Researcher: The target is a cyclophilin-like domain-containing protein from Pseudomonadota: MSNKSTAPARIRLSFDGKQAVVELSDNPASRDFVSMLPLTLNFRDYNGVEKVAYPPRKLSTTGAPFGLTPSVGDFALYAPWGNLVAYYRGFRHSNDLLHLGRFTSGIEELSKMEGEFSVRIEAVQ

The starting nanobody, numbered sequentially along its chain, is: EVQVVESGGGLVQPGGSLRLSCAASGFTSSSGVGDIAWYRQAPGNQHERVAIIAPDGRTNYRDSVKGRFTISRDNAKNTGYLQMNSLKSEDTAVYYCATNRALDGVPGSSLPYWGQGTQVTVSS

Predicted complex (target, then binder):
């Protein structure tokens, strides 16, 4: 069936028998991230507000707008170190954050993971 | 409890220099000071990050301060420094040190621990 209102690109995160889904923003960094999928990355908790992981190479950010006040379910790139961030709590504004997308499901399950854990990431139709 | 204290601010003429210090304490034996960042805020503006340094010495600078400011750290003392040279009137602001915990050398994006700030005023 043809879909006139094409949904934004989506990715699925699989970990510990659970899943989360992110609806991606349409920007150069999101598109670059999708181009390297599927991936398996190690995530870990940081500061009780976010899970962080490092992609295998630096994402392209040319032309992408920076600045984000994190809310629960934001998925972002942190420019100084090039890491991905999944926020499960709000935090203060940063002009070093580039919004990659939002979790539509599974952020609570992700937030409960302890220590370092493996996440498989793949594009979803 | 974690504490962050800035020092070294003051009044200086354009072209002058100042060195800011950021003393961090209250970290546990299993977790030291992570990233050390300097932010500044002038009246009516948002905080802007000036420089950041990771535990391993990697740095990132705001473009407007590259070549004039140098961030450094002494991990044994849990202390960071911002050497500010060739100061301009637009550098006038309250400067804040912001830190996080070291987590196995993996920096995060959150900087939850902030000092009270130190005023830097550049005027002729």
């Amino acid at each position: 069936m043809s879909n006139k209102s094409t949904a934004p690109a989506r990715i699925r995160l699989s970990f510990d028998g659970k899943q989360a889904v992110v609806e991606l923003s349409d920007n150069p960094a999101s598109r670059d991230f999708v181009s390297m999928l599927p991936l398996t990355l190690n995530f870990r908790d940081y500061n009780g507000v976010e899970k962080v992981a490092y992609p295998p190479r630096k994402l392209s950010t040319t032309g992408a707008p920076f600045g984000l006040t994190p809310s629960v379910g934001d998925f972002a790139l942190y420019a100084p170190w090039g890491n991905l961030v999944a926020y499960y709590r709000g935090f203060r504004h940063s002009n070093d954050l580039l919004h990659l997308g939002r979790f539509t499901s599974g952020i609570e399950e992700l937030s409960k993971m302890e220590g370092e854990f493996s996440v498989r990431i793949e594009a979803v139709q | 409890e974690v504490q962050v204290v800035e020092s070294g601010g003051g009044l200086v003429q354009p072209g002058g220099s100042l060195r800011l210090s950021c003393a961090a304490s209250g970290f546990t034996s299993s977790s030291g000071v992570g990233d050390i960042a300097w932010y500044r805020q002038a009246p009516g503006n948002q905080h802007e990050r000036v420089a950041i340094i990771a535990p391993d010495g990697r740095t990132n600078y705001r473009d407007s301060v590259k070549g004039r400011f140098t961030i450094s750290r002494d991990n044994a003392k849990n202390t960071g420094y911002l050497q500010m040279n060739s100061l301009k009137s637009e550098d006038t602001a309250v400067y804040y040190c912001a830190t996080n915990r070291a987590l196995d050398g993996v920096p995060g994006s959150s900087l939850p621990y902030w000092g009270q700030g130190t005023q830097v005023t550049v005027s002729s």

Modeller: All structures and binding effects here come from computation rather than measurement.

Researcher: The first trial is Ser110His, in the binder's CDR3 loop. The serine hydrogen-bonds to target Glu50 and rests against Phe91. Is it an upgrade?

Modeller: No, a predicted downgrade. Histidine contacts target Tyr46, Asn47, Val49 and Phe91, but the Glu50 bonds disappear and binder Pro112 leaves Phe91. The rigid, polar ring may fit this spot awkwardly.

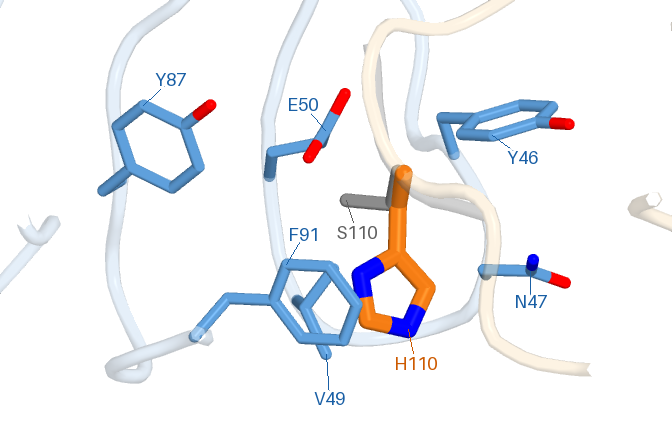
Ser110His, with the old side chain gray, the new one orange, and target residues including Tyr46, Glu50 and Phe91 blue. Each close-up shows one of several predicted models, with close polar atoms joined by dashes; the discussion ignores those that don't recur across predictions.

Researcher: Binder Arg101, also in CDR3, makes a backbone hydrogen bond with target Tyr46. Is Arg101Glu predicted to strengthen or weaken binding?

Modeller: Predicted to strengthen it, so this becomes the parent for further swaps. Glutamate only grazes target Tyr46 and Asn47. Elsewhere, binder Val106 gains a backbone bond to Tyr46 and binder Ile52 meets target Pro80, while binder Asp35 loses its bond to target Trp81. The charge reversal may act indirectly, by letting the loop resettle.

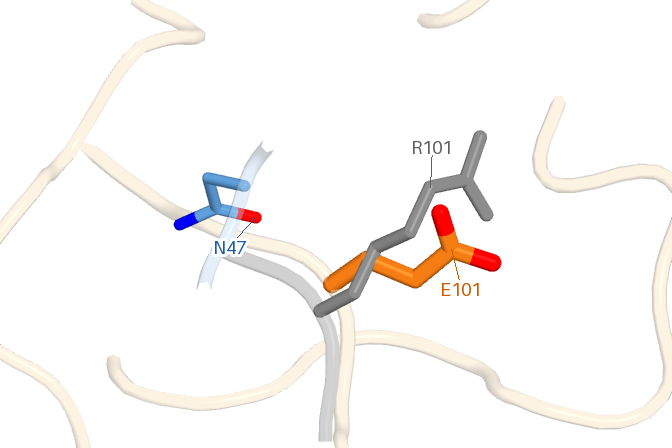
Arg101Glu beside target Asn47.

Researcher: Binder Asn100 hydrogen-bonds to target Tyr46, and binder Ser110 to target Asn47 and Glu50. If Asn100Ile + Ser110His were built, would it beat the parent?

Modeller: Probably not; it is predicted to fall short. Both new residues lie against target Tyr46 and Asn47, and His110 makes a backbone bond to Tyr46, but the bonds you name are gone. Histidine may again be a poor fit, though either swap could contribute.

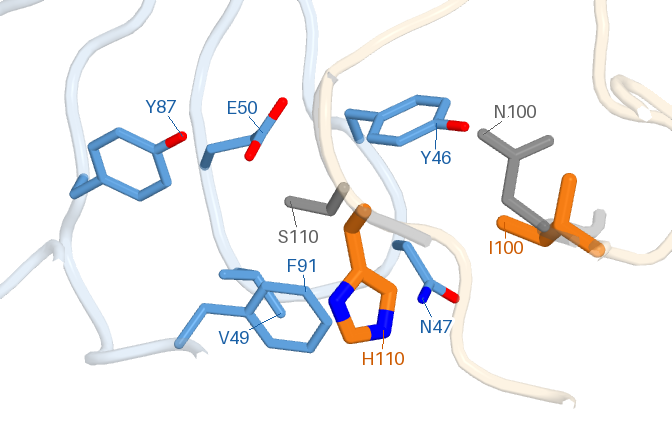
Asn100Ile + Ser110His among target Tyr46, Asn47, Glu50 and Phe91.

Researcher: Arg58Gly + Ser110Asp replaces that same serine and a CDR2 arginine lying against target Trp81. Should I worry about binding?

Modeller: Yes, it is predicted to worsen greatly, and no reliable binding pose emerges. Glycine leaves no side chain to cover Trp81, and aspartate may be repelled by target Glu50, but the two effects cannot be separated.

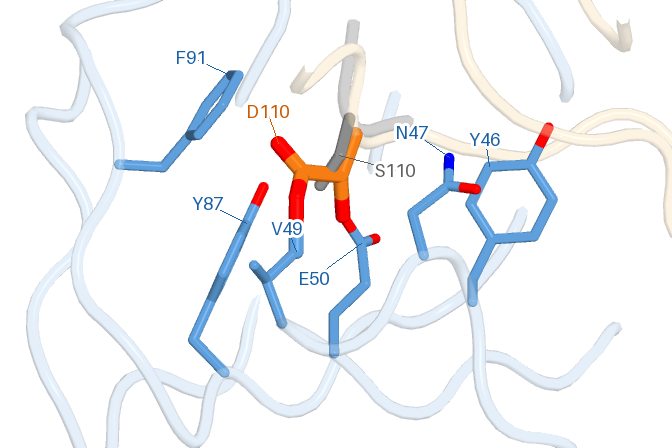
Ser110Asp near target Tyr46, Glu50 and Phe91.

Researcher: Judge Asn100Asp + Leu111Ile. The asparagine bonds to target Tyr46, while the CDR3 leucine only brushes target Tyr78, Phe91 and Arg92. Does binding drop?

Modeller: No, predicted binding climbs, making this the parent. Aspartate keeps the Tyr46 bond, and isoleucine remains peripheral. Binder Asp35 regains its bond to target Trp81, binder Gln46 meets target His93, and binder Asp104 trades its salt bridge with target Arg44 for a backbone bond. The contacts gained with Arg101Glu are lost, so no single cause stands out.

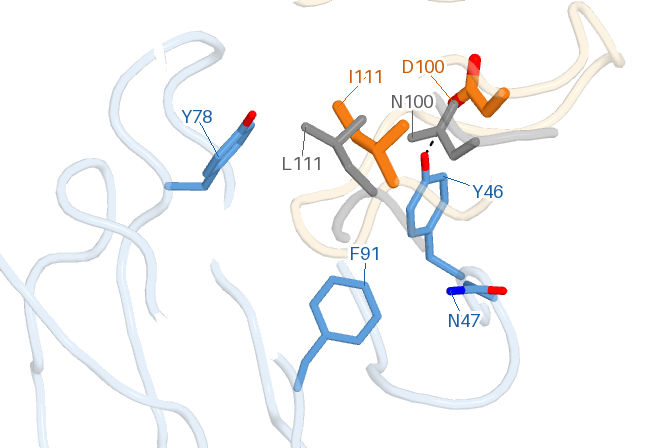
Asn100Asp + Leu111Ile with target Tyr46, Asn47, Tyr78 and Phe91.

Researcher: Evaluate Asp100Asn + Pro107Ile + Ser110Ile, all in CDR3. The aspartate bonds to target Tyr46, and the proline touches target Trp81 and has a backbone bond to Tyr54. The serine bonds to target Asn47 and Glu50 amid Tyr46, Val49 and Phe91.

Modeller: Predicted affinity increases, giving a new parent with position 100 back to asparagine. Binder Asn100 and Ile107 make only faint contact. Ile110 gives up the serine's hydrogen bonds but nestles against target Tyr46, Val49 and Phe91. A branched hydrocarbon plausibly suits that greasy patch, though the trial does not isolate it.

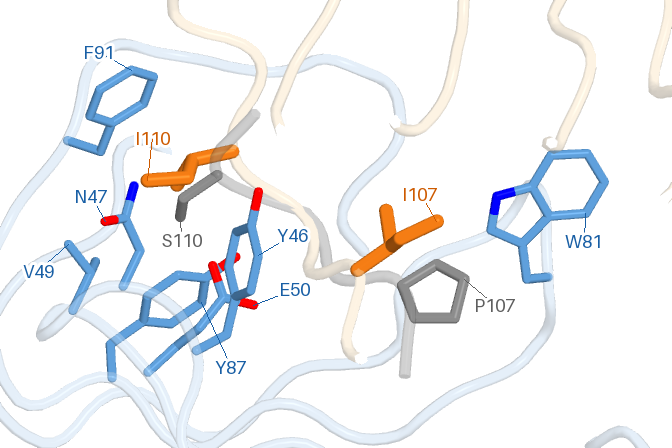
Pro107Ile + Ser110Ile with target Tyr46, Val49, Trp81 and Phe91.

Researcher: Binder Ile107 skims target Tyr46 and Tyr54, and its neighbour Gly108 skims target Tyr46, Glu50, Val52 and Tyr78. Is Ile107Gly + Gly108Ser an upgrade?

Modeller: No, a large predicted downgrade. That is despite a backbone bond from Gly107 to target Tyr54 and a hydrogen bond from Ser108 to target Glu50. Binder Ile52, Leu103 and Val106 each lose some packing, so moving the flexible glycine may distort the loop.

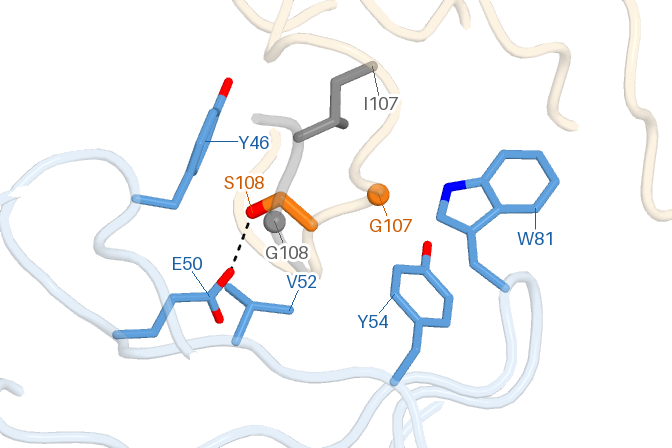
Ile107Gly + Gly108Ser near target Tyr46, Glu50 and Tyr54.

Researcher: In CDR3, Val106 leans on target Arg44 and Tyr46, Ile107 touches little, and Pro112 sits against target Phe91. Does Val106Lys + Ile107Met + Pro112Ile strengthen or weaken binding?

Modeller: It is predicted to weaken it sharply. Methionine reaches target Trp81, but lysine puts a positive charge beside target Arg44, and Ile112 hardly reaches Phe91. Repulsion and looser packing are both plausible causes.

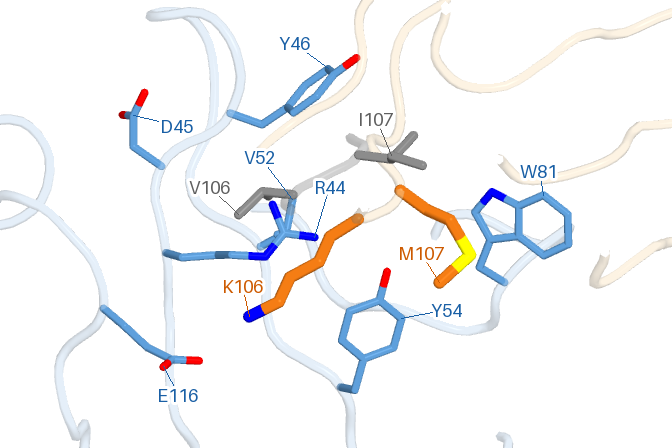
Val106Lys + Ile107Met with target Arg44, Tyr46 and Trp81.

Researcher: Binder Gly108 lies close to target Glu50 and Tyr78, and binder Ile111 now has a backbone bond to target Arg92. Would Gly108Tyr + Ile111Glu, if built, beat the parent?

Modeller: Probably not; it is expected to fall far short. There is no trustworthy pose to read contacts from. Tyrosine may be too large for the glycine's space, and the added charge may also unsettle the loop.

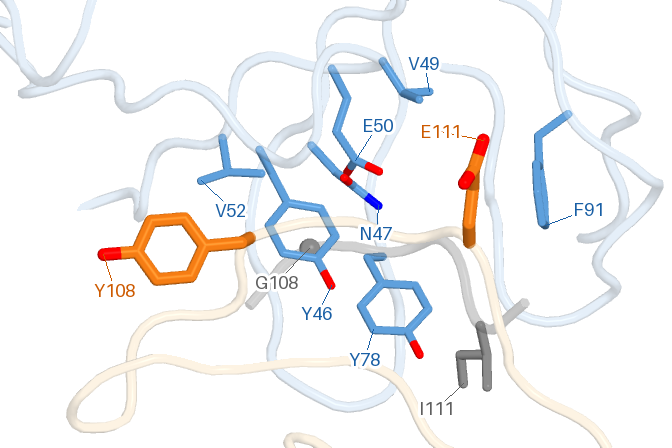
Gly108Tyr + Ile111Glu laid onto the parent's pose, near target Tyr46, Glu50, Tyr78 and Phe91.

Researcher: Thr59 in CDR2 scarcely reaches target Trp81, while binder Pro112 rests on target Phe91. I'm worried Thr59Tyr + Pro112Gln might wreck binding. Should I be?

Modeller: Yes, binding is predicted to get much worse. Tyrosine still hardly touches Trp81. Glutamine bonds to target Tyr46 in place of the Phe91 packing, and binder Ser109 loses its bond to target Tyr87. New polar contacts may not make up for proline's shape and rigidity.

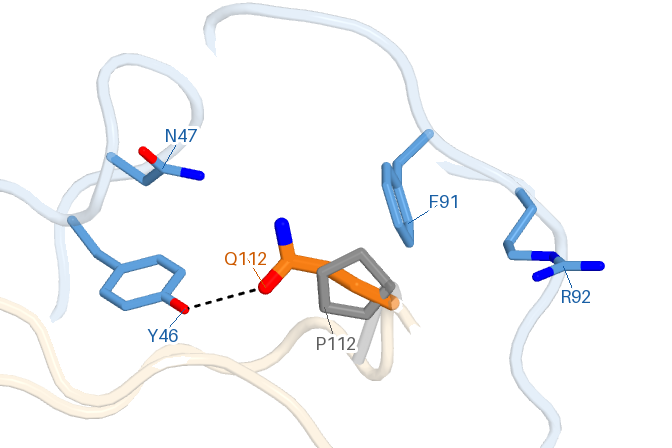
Pro112Gln with target Tyr46, Asn47, Phe91 and Arg92.

Researcher: Judge Thr59Trp + Pro112Ile, which replaces the same residues beside target Trp81 and Phe91. Does binding drop?

Modeller: Yes, predicted binding drops steeply, and the binder cannot be placed with confidence. Every variant lacking Pro112 fares badly, suggesting that its ring braces CDR3, although each carries other swaps too.

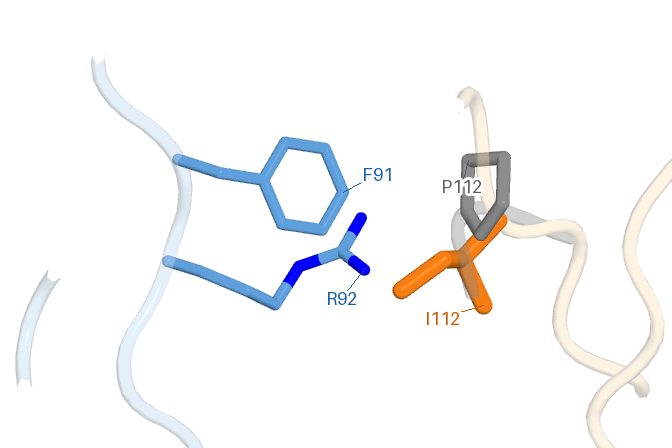
Pro112Ile laid onto the parent's pose, beside target Phe91 and Arg92.

Researcher: Asn60 in CDR2 sits against target Pro80. What does Asn60Ile do to affinity?

Modeller: Computed affinity decreases greatly, with no dependable pose. This lone swap shows that more hydrophobicity does not always help. The position may need asparagine's polar amide, or lack room for isoleucine's branch near the backbone.

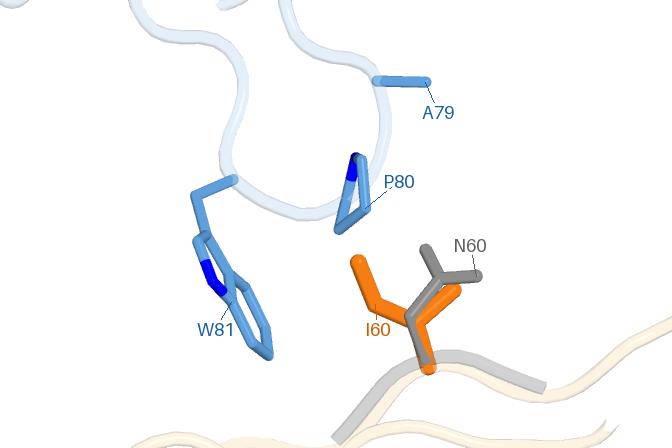
Asn60Ile laid onto the parent's pose, beside target Ala79, Pro80 and Trp81.

Researcher: Asp35 in CDR1 touches target Trp81 and hydrogen-bonds to it. Is Asp35His an upgrade?

Modeller: No, a severe predicted downgrade, and the pose becomes uncertain. Aspartate is a compact acceptor for tryptophan's ring NH, and the bulkier histidine probably cannot reproduce that fit.

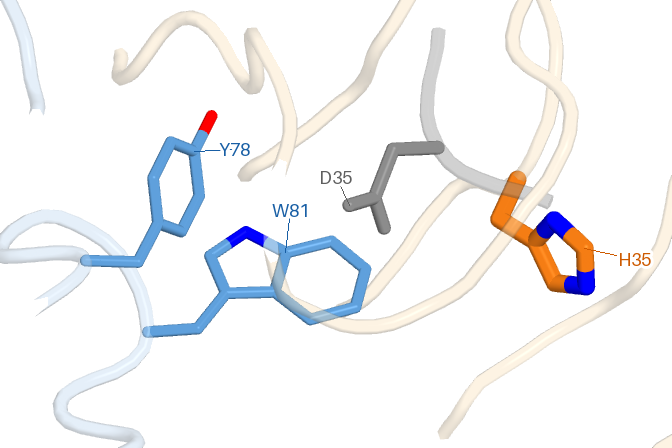
Asp35His with target Tyr78 and Trp81.

Researcher: In CDR2, Ile52 covers target Pro80 and Trp81, and Arg58 also meets Trp81. Gly105 in CDR3 grazes target Arg44. Does Ile52Asp + Arg58Tyr + Gly105Leu strengthen or weaken binding?

Modeller: It is predicted to weaken it greatly, leaving no convincing pose. Burying aspartate's charge against two largely nonpolar rings is a likely cost, but the other swaps may share the blame.

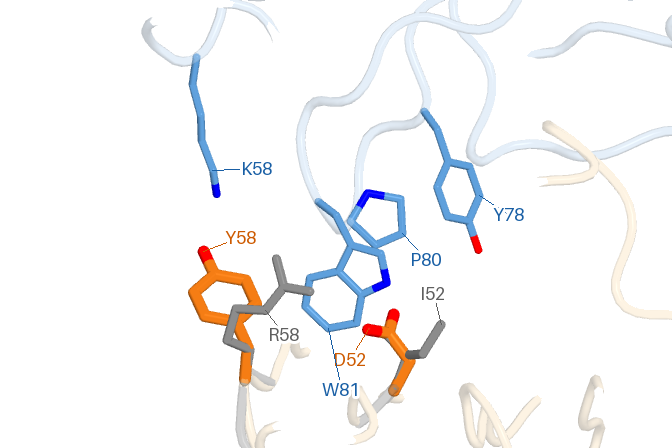
Ile52Asp + Arg58Tyr laid onto the parent's pose, near target Lys58, Pro80 and Trp81.

Researcher: Binder Ala54 contacts target Trp81, and binder Asn100 brushes target Tyr46. Binder Ser109 bonds to target Glu50 and Tyr87 while touching Tyr78. Would Ala54Arg + Asn100Gln + Ser109Thr beat the parent if built?

Modeller: Probably not; predicted binding falls far short, with no reliable placement. Each swap enlarges a side chain, so crowding at Trp81 or around the serine's hydrogen bonds is a reasonable guess.

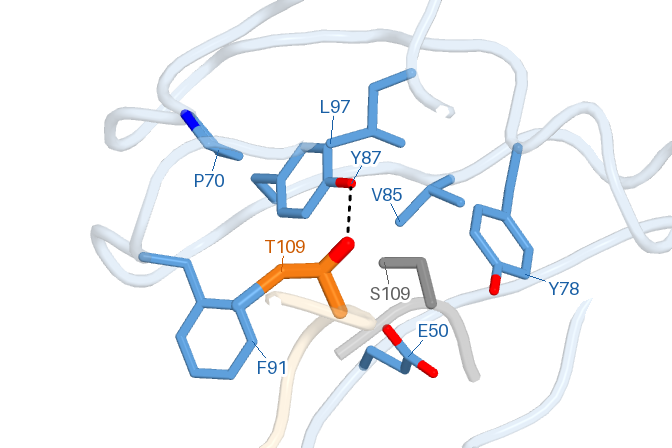
Ser109Thr among target Glu50, Tyr78, Val85 and Tyr87.

Researcher: Binder Asp104 has a backbone bond to target Arg44, and binder Val106 lies against Arg44 and Tyr46. Should Asp104Ser + Val106Pro worry me?

Modeller: Yes, binding is predicted to worsen greatly. The pose shifts, neither new residue keeps a steady contact, and binder Leu103, Ile111 and Pro112 lose contacts too. Proline's constrained backbone, or the loss of negative charge near Arg44, may dislodge the loop.

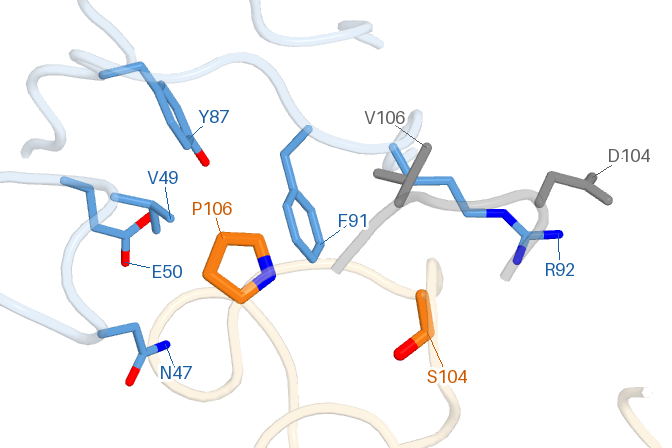
Asp104Ser + Val106Pro with the parent laid onto the new pose, near target Asn47, Glu50, Phe91 and Arg92.

Researcher: Which design comes out best?

Modeller: The one carrying Arg101Glu + Pro107Ile + Ser110Ile + Leu111Ile. It has a confidently modelled interface and is predicted to bind far better than the start: EVQVVESGGGLVQPGGSLRLSCAASGFTSSSGVGDIAWYRQAPGNQHERVAIIAPDGRTNYRDSVKGRFTISRDNAKNTGYLQMNSLKSEDTAVYYCATNEALDGVIGSIIPYWGQGTQVTVSS

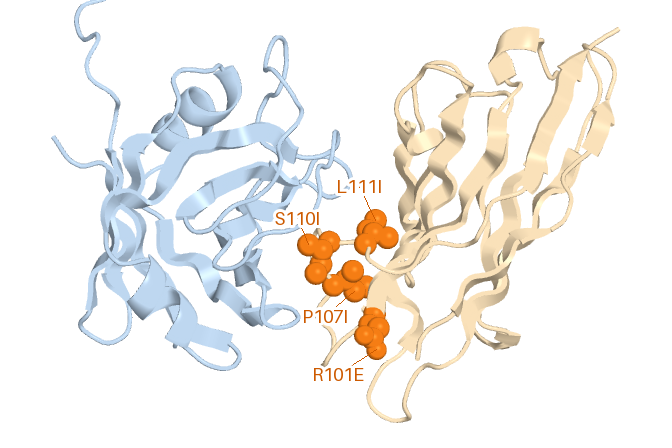
The final complex, with the target pale blue, the binder pale orange, and side chains that differ from the start as orange spheres.

Researcher: What does this target want from a binder?

Modeller: The predictions favor enclosing target Pro80 and Trp81 with the binder's hydrogen-bonding Asp35, nonpolar Ile52, small Ala54, long Arg58 and polar Asn60. Framework Arg49 adds a salt bridge to target Asp96.

In CDR3, they favor nonpolar Leu103, Val106 and Ile110 around target Tyr46, with Ile110 and Pro112 against target Phe91. Binder Ser109 supplies a small hydroxyl for target Glu50 and Tyr87. Binder Glu101, Asp104 and Ile111 make backbone bonds to target Tyr46, Arg44 and Arg92 respectively, and glutamate is preferred over arginine at 101.

Single swaps argue against histidine at binder positions 35 and 110, and isoleucine at 60. Combined swaps suggest, less firmly, avoiding positive charge beside target Arg44, negative charge at binder positions 52 and 110, extra bulk at 54, 108 and 109, proline at 106, and replacement of Pro112.